Client: The site on Pseudoalteromonas regulatory protein RecX mixes charged side chains with exposed aromatic and aliphatic ones. How can a minibinder cover the greasy parts while satisfying the polar groups between them?

The target is: MTEKEQAKLKNYVLWLLSRQEYSKAQIAKKLAARCEDNEFIEKLILWCEDYGFIDDIRYAESFVRRQINKGLGLMRIKNEAYQKGVSADLVQTIVEELEIDWYLQAQSAYNKKFTNTSSSLDFKEKAKRIRYMSYRGFNHEQIEFAMQTSPSNE

The 81-residue starting binder is: HSEEEEEQEQLQRELPEVLEEIVEDLRPMTRDNERQQAANAAEGGGGGEAAEAEAEGAARMLAPLQAQYLSSVLYLLAKLI

Predicted structure:
């Protein structure tokens, strides 16, 4: 690559990072779409990491907090994190440090989506709720806790 | 009819419908994994070792989500029946 082409790519990555955080994997993908010089791309990414412009731990913590605020369960968070270039092991470490209570997380997500009004839940409604909670990444113990501790209707 | 007989007849009608809904829930999970693998293959131009490792990694992460979904749904439904 010429020095002019290198400067343009460096300006592009700095522009990206000025607007939002990205994982290393996300930046690598964006740079690969603009440049075939993999050796220079690797050097540029290391430069960004050295100066703290890219930090996968910082990115992952922010990402995990946003998914928790959306009411997602751990397995769903791990799956979506992988698509952003964040490993499941890093997600596990972050949620342990945040001391997330997955039973309360499930309860909050359940109560936000479902209201218990007027009548007892029939089989099809119970099944619908179980499917919803399972799809959001909660395990059966968490789902069972959420449904058993929610206000019953009459 | 007794209340138990009516409940059992209703479960027999509703269970197949619920099982079909479970299959539909899984479709998005499968399609997302297939699209990611196809995109990786297209970018890789027929895949080197790195592209194969990335595709295997993506499939590995989706599989645990699908497994927990099925395990949780089937376990809890079995308790209702």
């Amino acid at each position: 690559m010429t020095e002019k082409e290198q400067a343009k790519l460096k300006n592009y990555v700095l522009w990206l990072l000025s607007r939002q955080e990205y994982s290393k994997a996300q930046i690598a993908k964006k740079l690969a779409a603009r440049c075939e010089d993999n050796e220079f791309i690797e050097k540029l990414i290391l430069w960004c990491e050295d100066y703290g412009f890219i930090d996968d731990i910082r990115y992952a913590e922010s990402f995990v907090r946003r998914q928790i605020n959306k009411g997602l369960g751990l397995m769903r968070i791990k799956n979506e994190a992988y698509q952003k270039g964040v490993s499941a092991d890093l997600v596990q470490t972050i949620v342990e440090e945040l001391e997330i209570d997955w039973y309360l997380q499930a309860q909050s997500a359940y109560n936000k989506k479902f209201t218990n009004t007027s009548s007892s839940l029939d089989f099809k409604e119970k099944a619908k709720r179980i499917r919803y909670m399972s799809y959001r990444g909660f395990n059966h113990e968490q789902i069972e806790f959420a449904m058993q501790t929610s206000p019953s209707n009459e | 009819h007794s209340e138990e007989e009516e409940e059992q007849e209703q479960l027999q009608r509703e269970l197949p419908e619920v099982l079909e809904e479970i299959v539909e829930d899984l479709r998005p999970m499968t399609r997302d994994n297939e699209r990611q693998q196809a995109a990786n293959a297209a970018e890789g131009g027929g895949g080197g070792e790195a592209a194969e490792a990335e595709a295997e990694g993506a499939a590995r992460m989706l599989a645990p989500l699908q497994a927990q979904y099925l395990s949780s749904v089937l376990y809890l439904l079995a308790k209702l029946i």

Consultant: We can compare each mutant with the baseline, meaning the best design so far. Mutations are always in the binder. The complexes are modeled and the outcomes predicted from them, so nothing here is measured.

Client: Assess whether Glu14Asp, Gly48Thr and Met61Gln damage binding.

Consultant: They don't; predicted binding improves, making this the baseline. In helix 1, Asp14 keeps glutamate's contacts with target Phe123 and Lys124. Loop position 48 stays unengaged, while Gln61 in helix 2 gives up methionine's hold on target Lys78 and Tyr82. These contacts don't explain the gain.

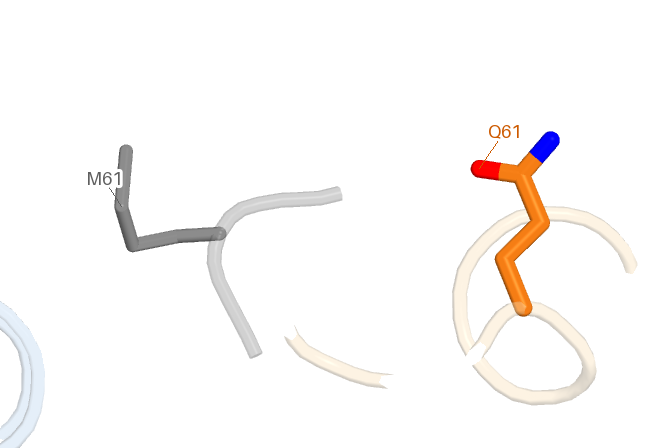
Met61Gln, with the old binder overlaid on the new pose: old side chains are gray, new ones orange and target residues blue, though none is close enough to appear here. In every panel, a dashed line is a polar contact in that particular model; the description keeps to bonds found in a majority of the models.

Client: Is binding gained or reduced with Asp14Glu, Asn33Phe and Leu65Phe?

Consultant: Reduced, in the prediction, so the baseline stays. Phe65 in helix 2 keeps leucine's contacts with target Met75, Arg76 and Asn79 and adds Tyr135. Position 14 keeps its partners, and position 33 has no steady one before or after. The added contact leaves the loss unexplained.

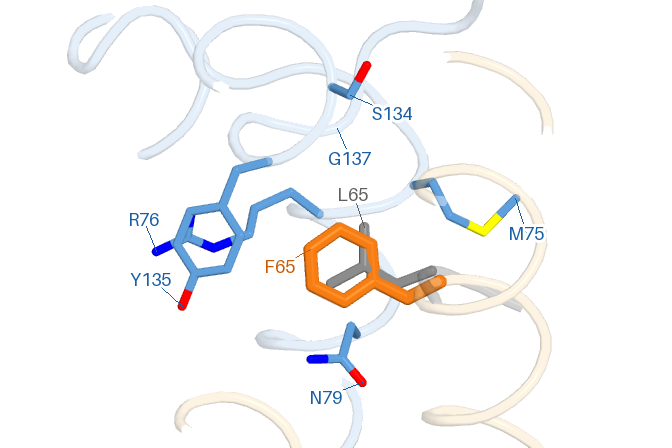
Leu65Phe beside target Met75, Arg76, Asn79 and Tyr135.

Client: Classify the effect of Ser72Tyr, Val73Thr and Leu76Asn on binding.

Consultant: Sharply decreased, as modeled; none is kept. Along helix 2, Tyr72 loses serine's hydrogen bond to the target's His140 backbone, and Asn76 loses leucine's reach to target Ile143 and Glu144. Binder Gln68 also loses its backbone bonds, though Thr73 gains a hydrogen bond to target Ser134. Crowding at 72 and polarity at 76 are plausible causes.

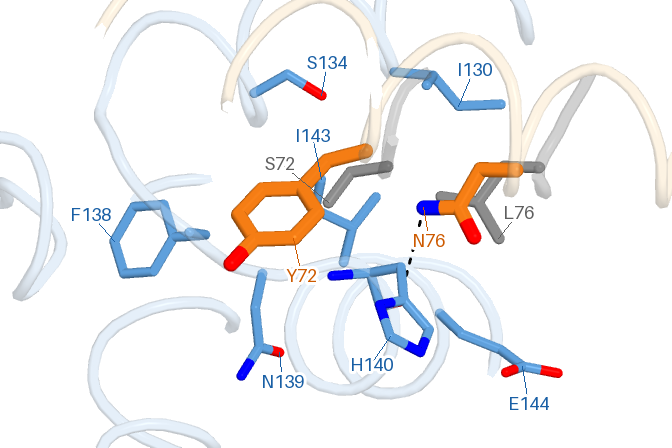
Ser72Tyr and Leu76Asn near target Ile130, Phe138, His140 and Ile143.

Client: Do Gln36Ala, Glu43Asp and Lys79Arg damage binding?

Consultant: They don't; predicted binding is stable, and the baseline stands. Arg79 preserves lysine's salt bridge to target Glu144, as another cation can. Ala36 drops a faint contact with target Gln83, and the shorter Asp43 withdraws to the edge of target Lys29.

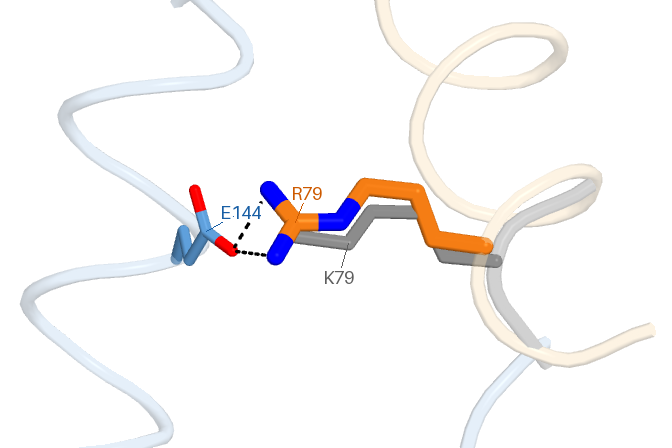
Lys79Arg beside target Glu144.

Client: Is binding gained or reduced with Ile22Val, Gly47Pro and Leu65Tyr?

Consultant: Gained, by prediction, and all three enter the baseline. Val22 still meets target Arg131, and loop position 47 remains off the interface. Tyr65 retains leucine's contacts and adds a hydrogen bond to the target's Tyr135 backbone, which phenylalanine's side chain cannot make. That may help, but binder Asn33, Gln36 and Gln37 also engage target Gln83, so no single mutation earns the credit.

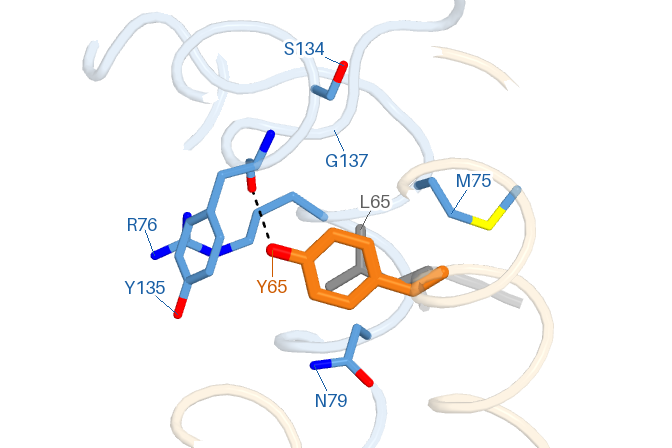
Leu65Tyr among target Met75, Arg76, Asn79 and Tyr135.

Client: Classify binding after Pro28Gln as increased, decreased or unchanged.

Consultant: Increased, in the model, so Gln28 joins the baseline. Both residues only graze target Tyr135, but binder Asp25 now rests against that ring. Proline lacks the backbone NH that helices use for hydrogen bonding, so replacing it may let helix 1 sit better.

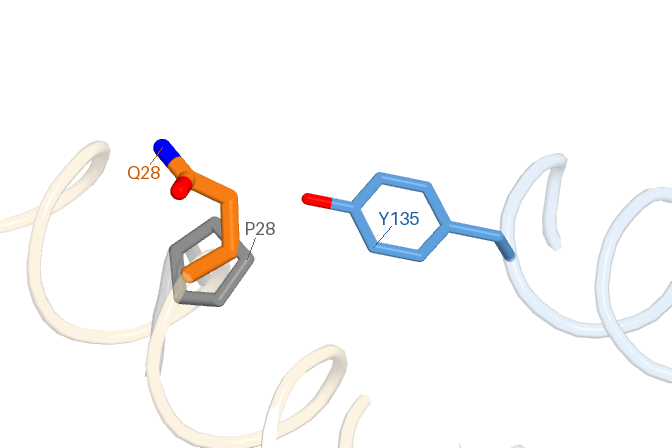
Pro28Gln near target Tyr135.

Client: Assess whether Tyr69Arg, Tyr75Ala and Leu77Pro damage binding.

Consultant: They do; predicted binding suffers badly, and they are dropped. The mutant cannot be placed reliably, so its contacts are unknown. In the baseline, Tyr69 lies against target Arg131, Ser134 and Tyr135, Tyr75 against target His140, and Leu77 against target Phe123 and Ala127. Arginine may repel target Arg131, and proline may disrupt helix 2.

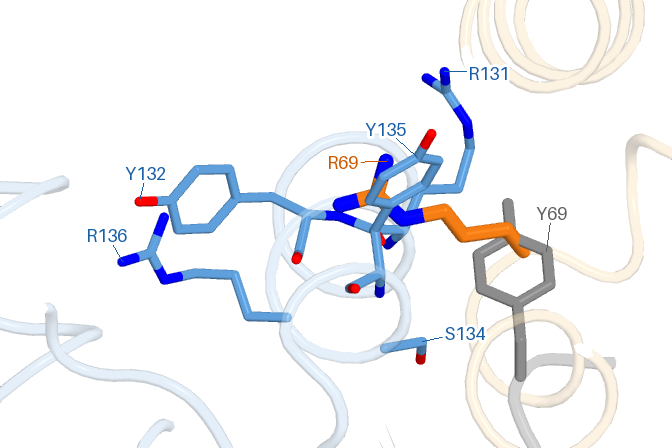
Tyr69Arg, overlaid on the earlier pose, near target Arg131, Ser134 and Tyr135.

Client: Is binding gained or reduced with Ala58Phe, Ser72Arg and Leu76Asn?

Consultant: Greatly reduced, as computed; the baseline holds. Phe58 extends from target Tyr82 to Gln83, while helix 1 loses contacts there. Arg72 trades the backbone bond at target His140 for bonds at Ser134 and Phe138, and Asn76 retains only target Ile130. Bulk at 72 again accompanies polarity at 76, so their effects can't be separated.

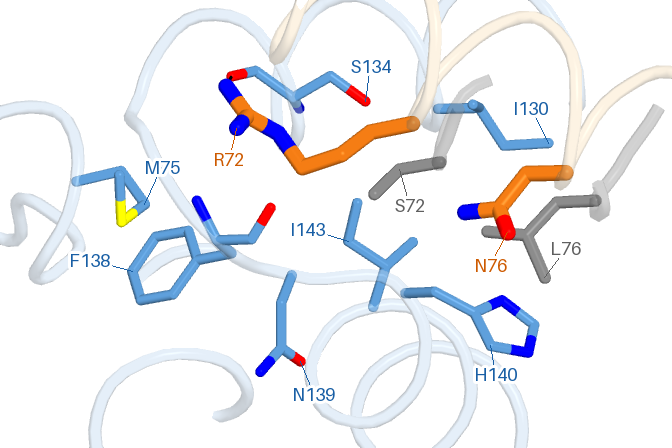
Ser72Arg and Leu76Asn near target Ile130, Ser134, Phe138 and His140.

Client: How would you classify Tyr75Glu?

Consultant: Predicted binding is essentially unchanged, and it isn't adopted. Glutamate leans on target His140 as tyrosine does, suggesting that this contact needs no aromatic ring.

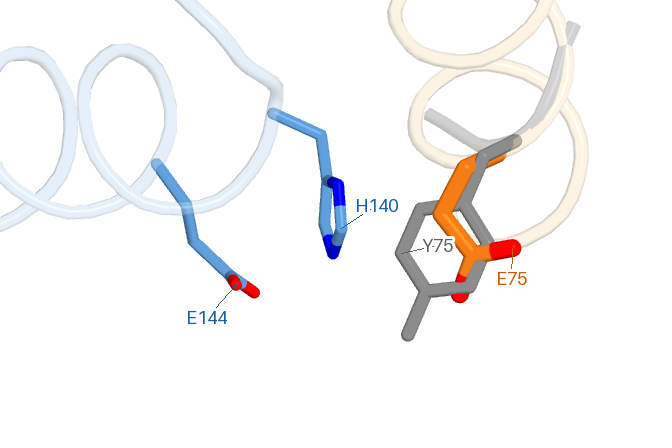
Tyr75Glu beside target His140 and Glu144.

Client: Do Met29Val, Glu43Asp and Glu54Asp damage binding?

Consultant: They do; modeled binding suffers, so the baseline remains. Val29 still touches target Tyr135. The shorter acids keep their salt bridges, 43 to target Lys30 and 54 to target Lys29, although 43 loses its packing. Valine and aspartate also favor helices less than the residues they replace, which may contribute.

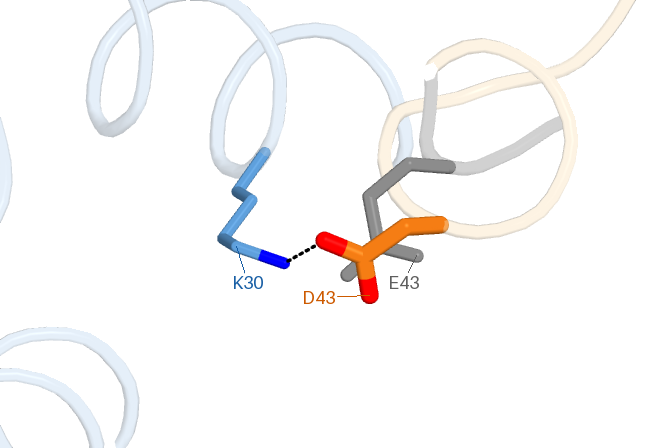
Glu43Asp beside target Lys30.

Client: Is binding gained or reduced with Gln37Arg?

Consultant: Reduced, the model predicts, so Gln37 stays. Its amide in helix 1 hydrogen-bonds to target Gln83, whereas arginine only brushes that residue. Binder Glu43 and Tyr65 also lose some packing. This lone mutation suggests that the neutral amide fits better than a longer cation.

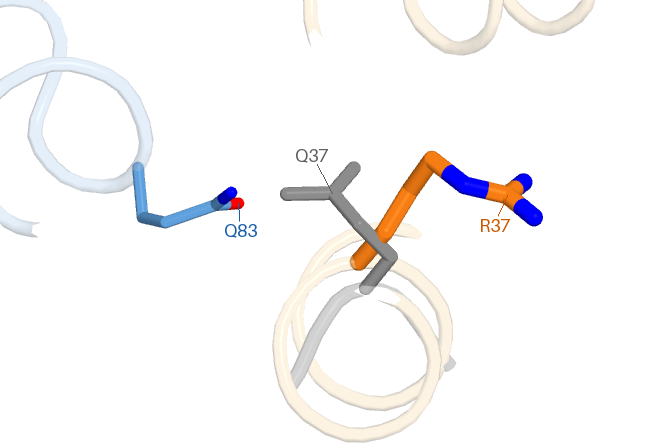
Gln37Arg near target Gln83.

Client: Classify the effect of Met29Asn, Asp32Glu and Gln68Leu.

Consultant: Predicted binding is decreased, and none carries forward. Asn29 still meets target Tyr135, and Glu32 gains a hydrogen bond to it. Leu68 stays against target Met75 and Asn139 but cannot reproduce glutamine's hydrogen bonds to the backbone of target Gly137 and Phe138, a likely cost.

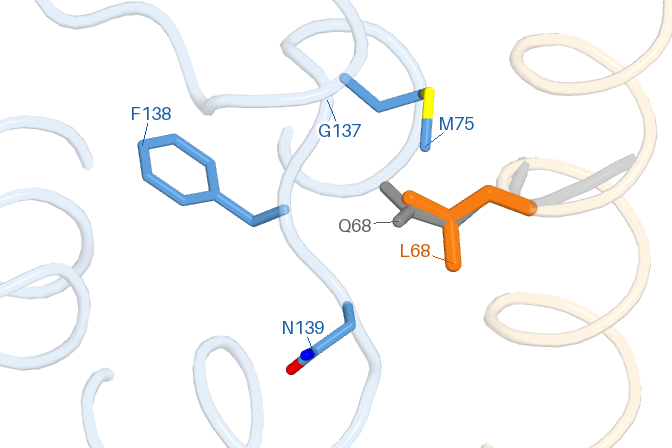
Gln68Leu beside target Met75, Gly137, Phe138 and Asn139.

Client: Assess whether Asn40Tyr, Gln68Tyr and Tyr75Ser damage binding.

Consultant: They do; computed binding falls steeply, and the baseline stays. Tyr40 leaves target Gln83 for Lys29, and binder Asn33 and Gln37 lose their bonds to that glutamine too. Tyr68 bonds to the target backbone at Asn139 instead of Gly137 and Phe138, while Ser75 still contacts target His140. The large rings probably disturb both polar networks.

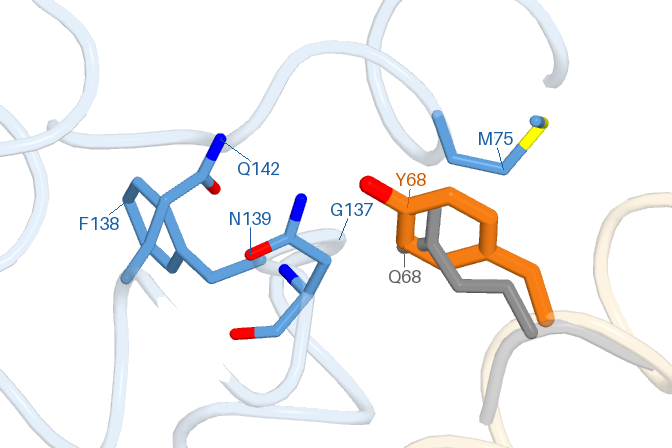
Gln68Tyr among target Met75, Gly137, Phe138 and Asn139.

Client: Is binding gained or reduced with Glu54Gln, Gln61Met and Pro64Glu?

Consultant: Neither; the prediction is about level, so the baseline continues. Gln54 exchanges the salt bridge with target Lys29 for a bond to the target's Tyr82 backbone. In this baseline Gln61 does touch target Lys78 and Tyr82, and methionine adds Ala88. Position 64 skims target Met75 either way. Gains and losses may cancel.

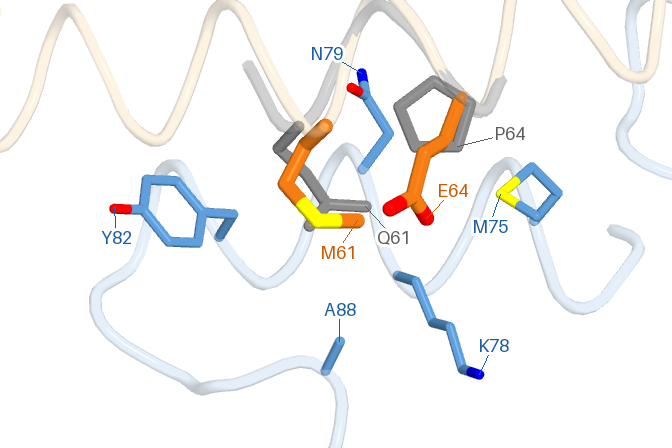
Gln61Met and Pro64Glu near target Met75, Lys78, Tyr82 and Ala88.

Client: How do you classify Glu17Asp, Met29Gly and Gln37Tyr?

Consultant: Predicted binding is strongly decreased, and they are discarded. Asp17 loses the salt bridge to target Lys124, Gly29 gives up most contact with target Tyr135, and Tyr37 loses the bond to target Gln83. Glycine may also loosen helix 1. Any of these could contribute.

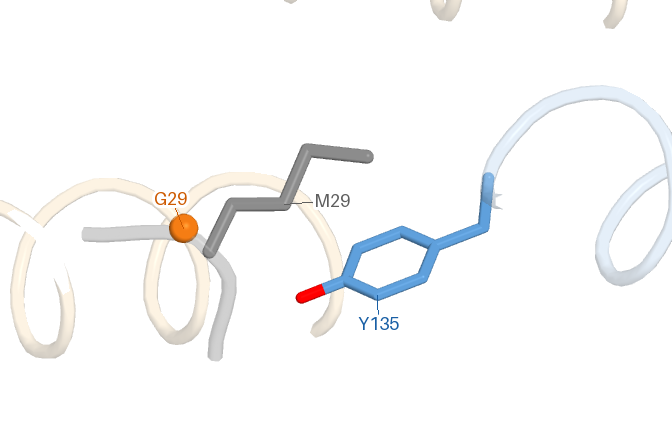
Met29Gly beside target Tyr135.

Client: Does Asp14Ile damage binding?

Consultant: It doesn't; modeled binding is stable, and Asp14 remains. Isoleucine touches the same target residues, Phe123 and Lys124, while binder Val18 and Ile81 slip off that phenylalanine. A negative charge seems dispensable at 14.

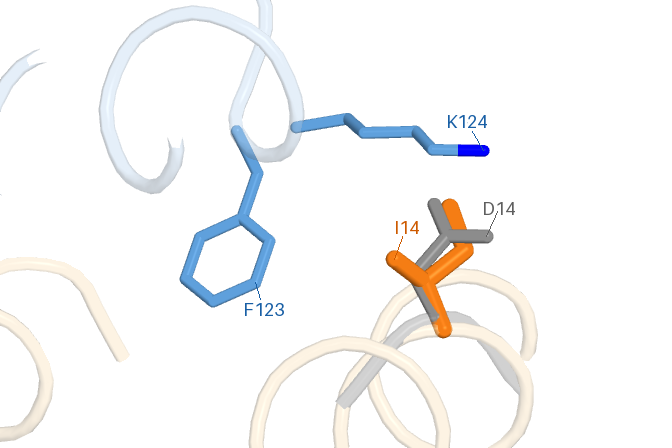
Asp14Ile beside target Phe123 and Lys124.

Client: Is binding gained or reduced with Gln68Ile, Tyr69Lys and Leu77Lys?

Consultant: Severely reduced, by prediction, so none is retained. The modeled placement is too uncertain to give new contacts. Isoleucine lacks the amide with which Gln68 bonds to the target backbone. Lysine at 69 would put a cation near target Arg131, and at 77 a charge against nonpolar target Phe123 and Ala127, both plausibly unfavorable.

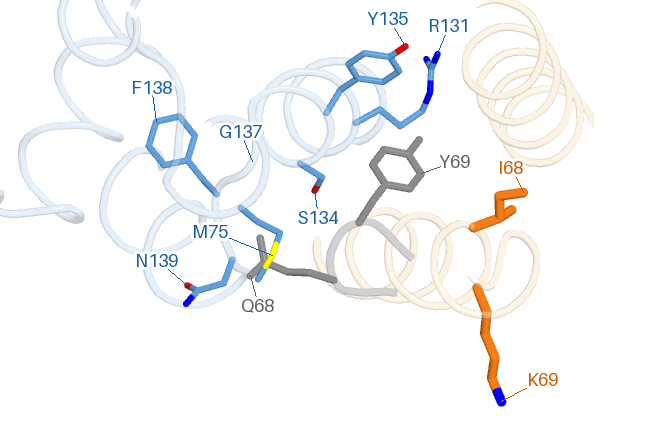
Tyr69Lys and Gln68Ile, overlaid on the earlier pose, near target Met75, Arg131, Tyr135 and Phe138.

Client: Classify the effect of Leu76Phe.

Consultant: Roughly unchanged, as predicted, so Leu76 stays. Phenylalanine covers the same target residues: Ile130, His140, Ile143 and Glu144. Binder Tyr75 gains a hydrogen bond to target Glu144, while binder Val73, Leu77 and Ile81 lose some packing. The patch appears to accept either hydrophobe.

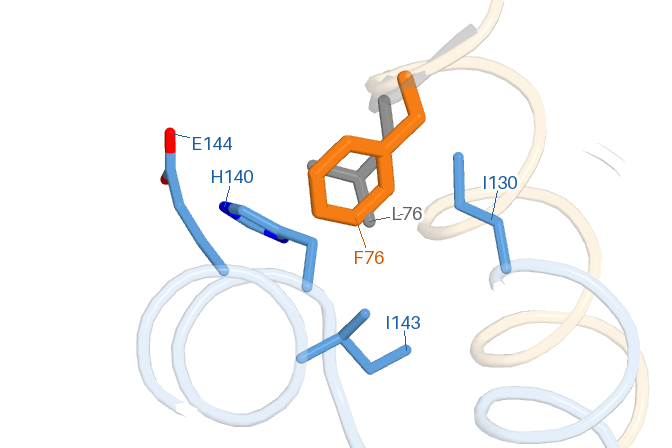
Leu76Phe among target Ile130, His140, Ile143 and Glu144.

Client: Which design comes out best overall?

Consultant: The one carrying Glu14Asp, Ile22Val, Pro28Gln, Gly47Pro, Gly48Thr, Met61Gln and Leu65Tyr. It is predicted to bind far better than the start, with a confidently modeled interface.

Its sequence is: HSEEEEEQEQLQRDLPEVLEEVVEDLRQMTRDNERQQAANAAEGGGPTEAAEAEAEGAARQLAPYQAQYLSSVLYLLAKLI

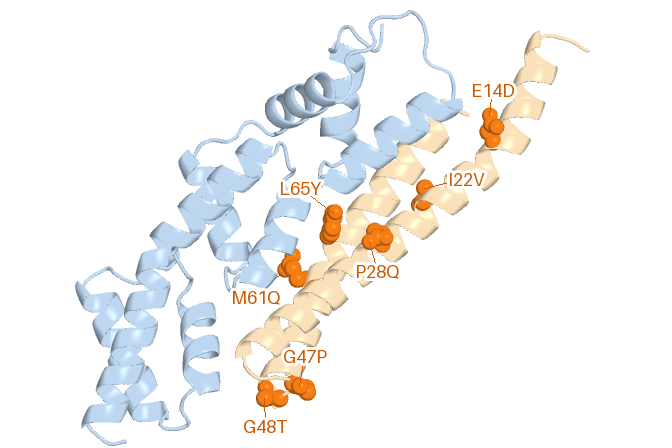
The final complex, with the target pale blue, the binder pale orange and side chains that differ from the start as orange spheres.

Client: So what does this target want from a binder?

Consultant: The predictions favor nonpolar packing combined with hydrogen bonds to the target's backbone. On binder helix 2, that means tyrosine at 65, glutamine at 68 and a small serine at 72 for those bonds, tyrosine at 69 against target Arg131 and Tyr135, and hydrophobes at 76 and 77.

On helix 1, they favor amides at 33, 37 and 40 around target Gln83, methionine at 29, and glutamine over proline at 28. Acids at 17, 21, 25 and 43 pair with the target's lysines and arginine. Binder positions 14 and 75 look more permissive.

The predictions disfavor bulk at 72 combined with polarity at 76, cations at 69, charge or proline at 77, and replacing the amides at 37 or 68. Apart from Gln37Arg, those warnings rest on combined mutations, so each position's share remains uncertain.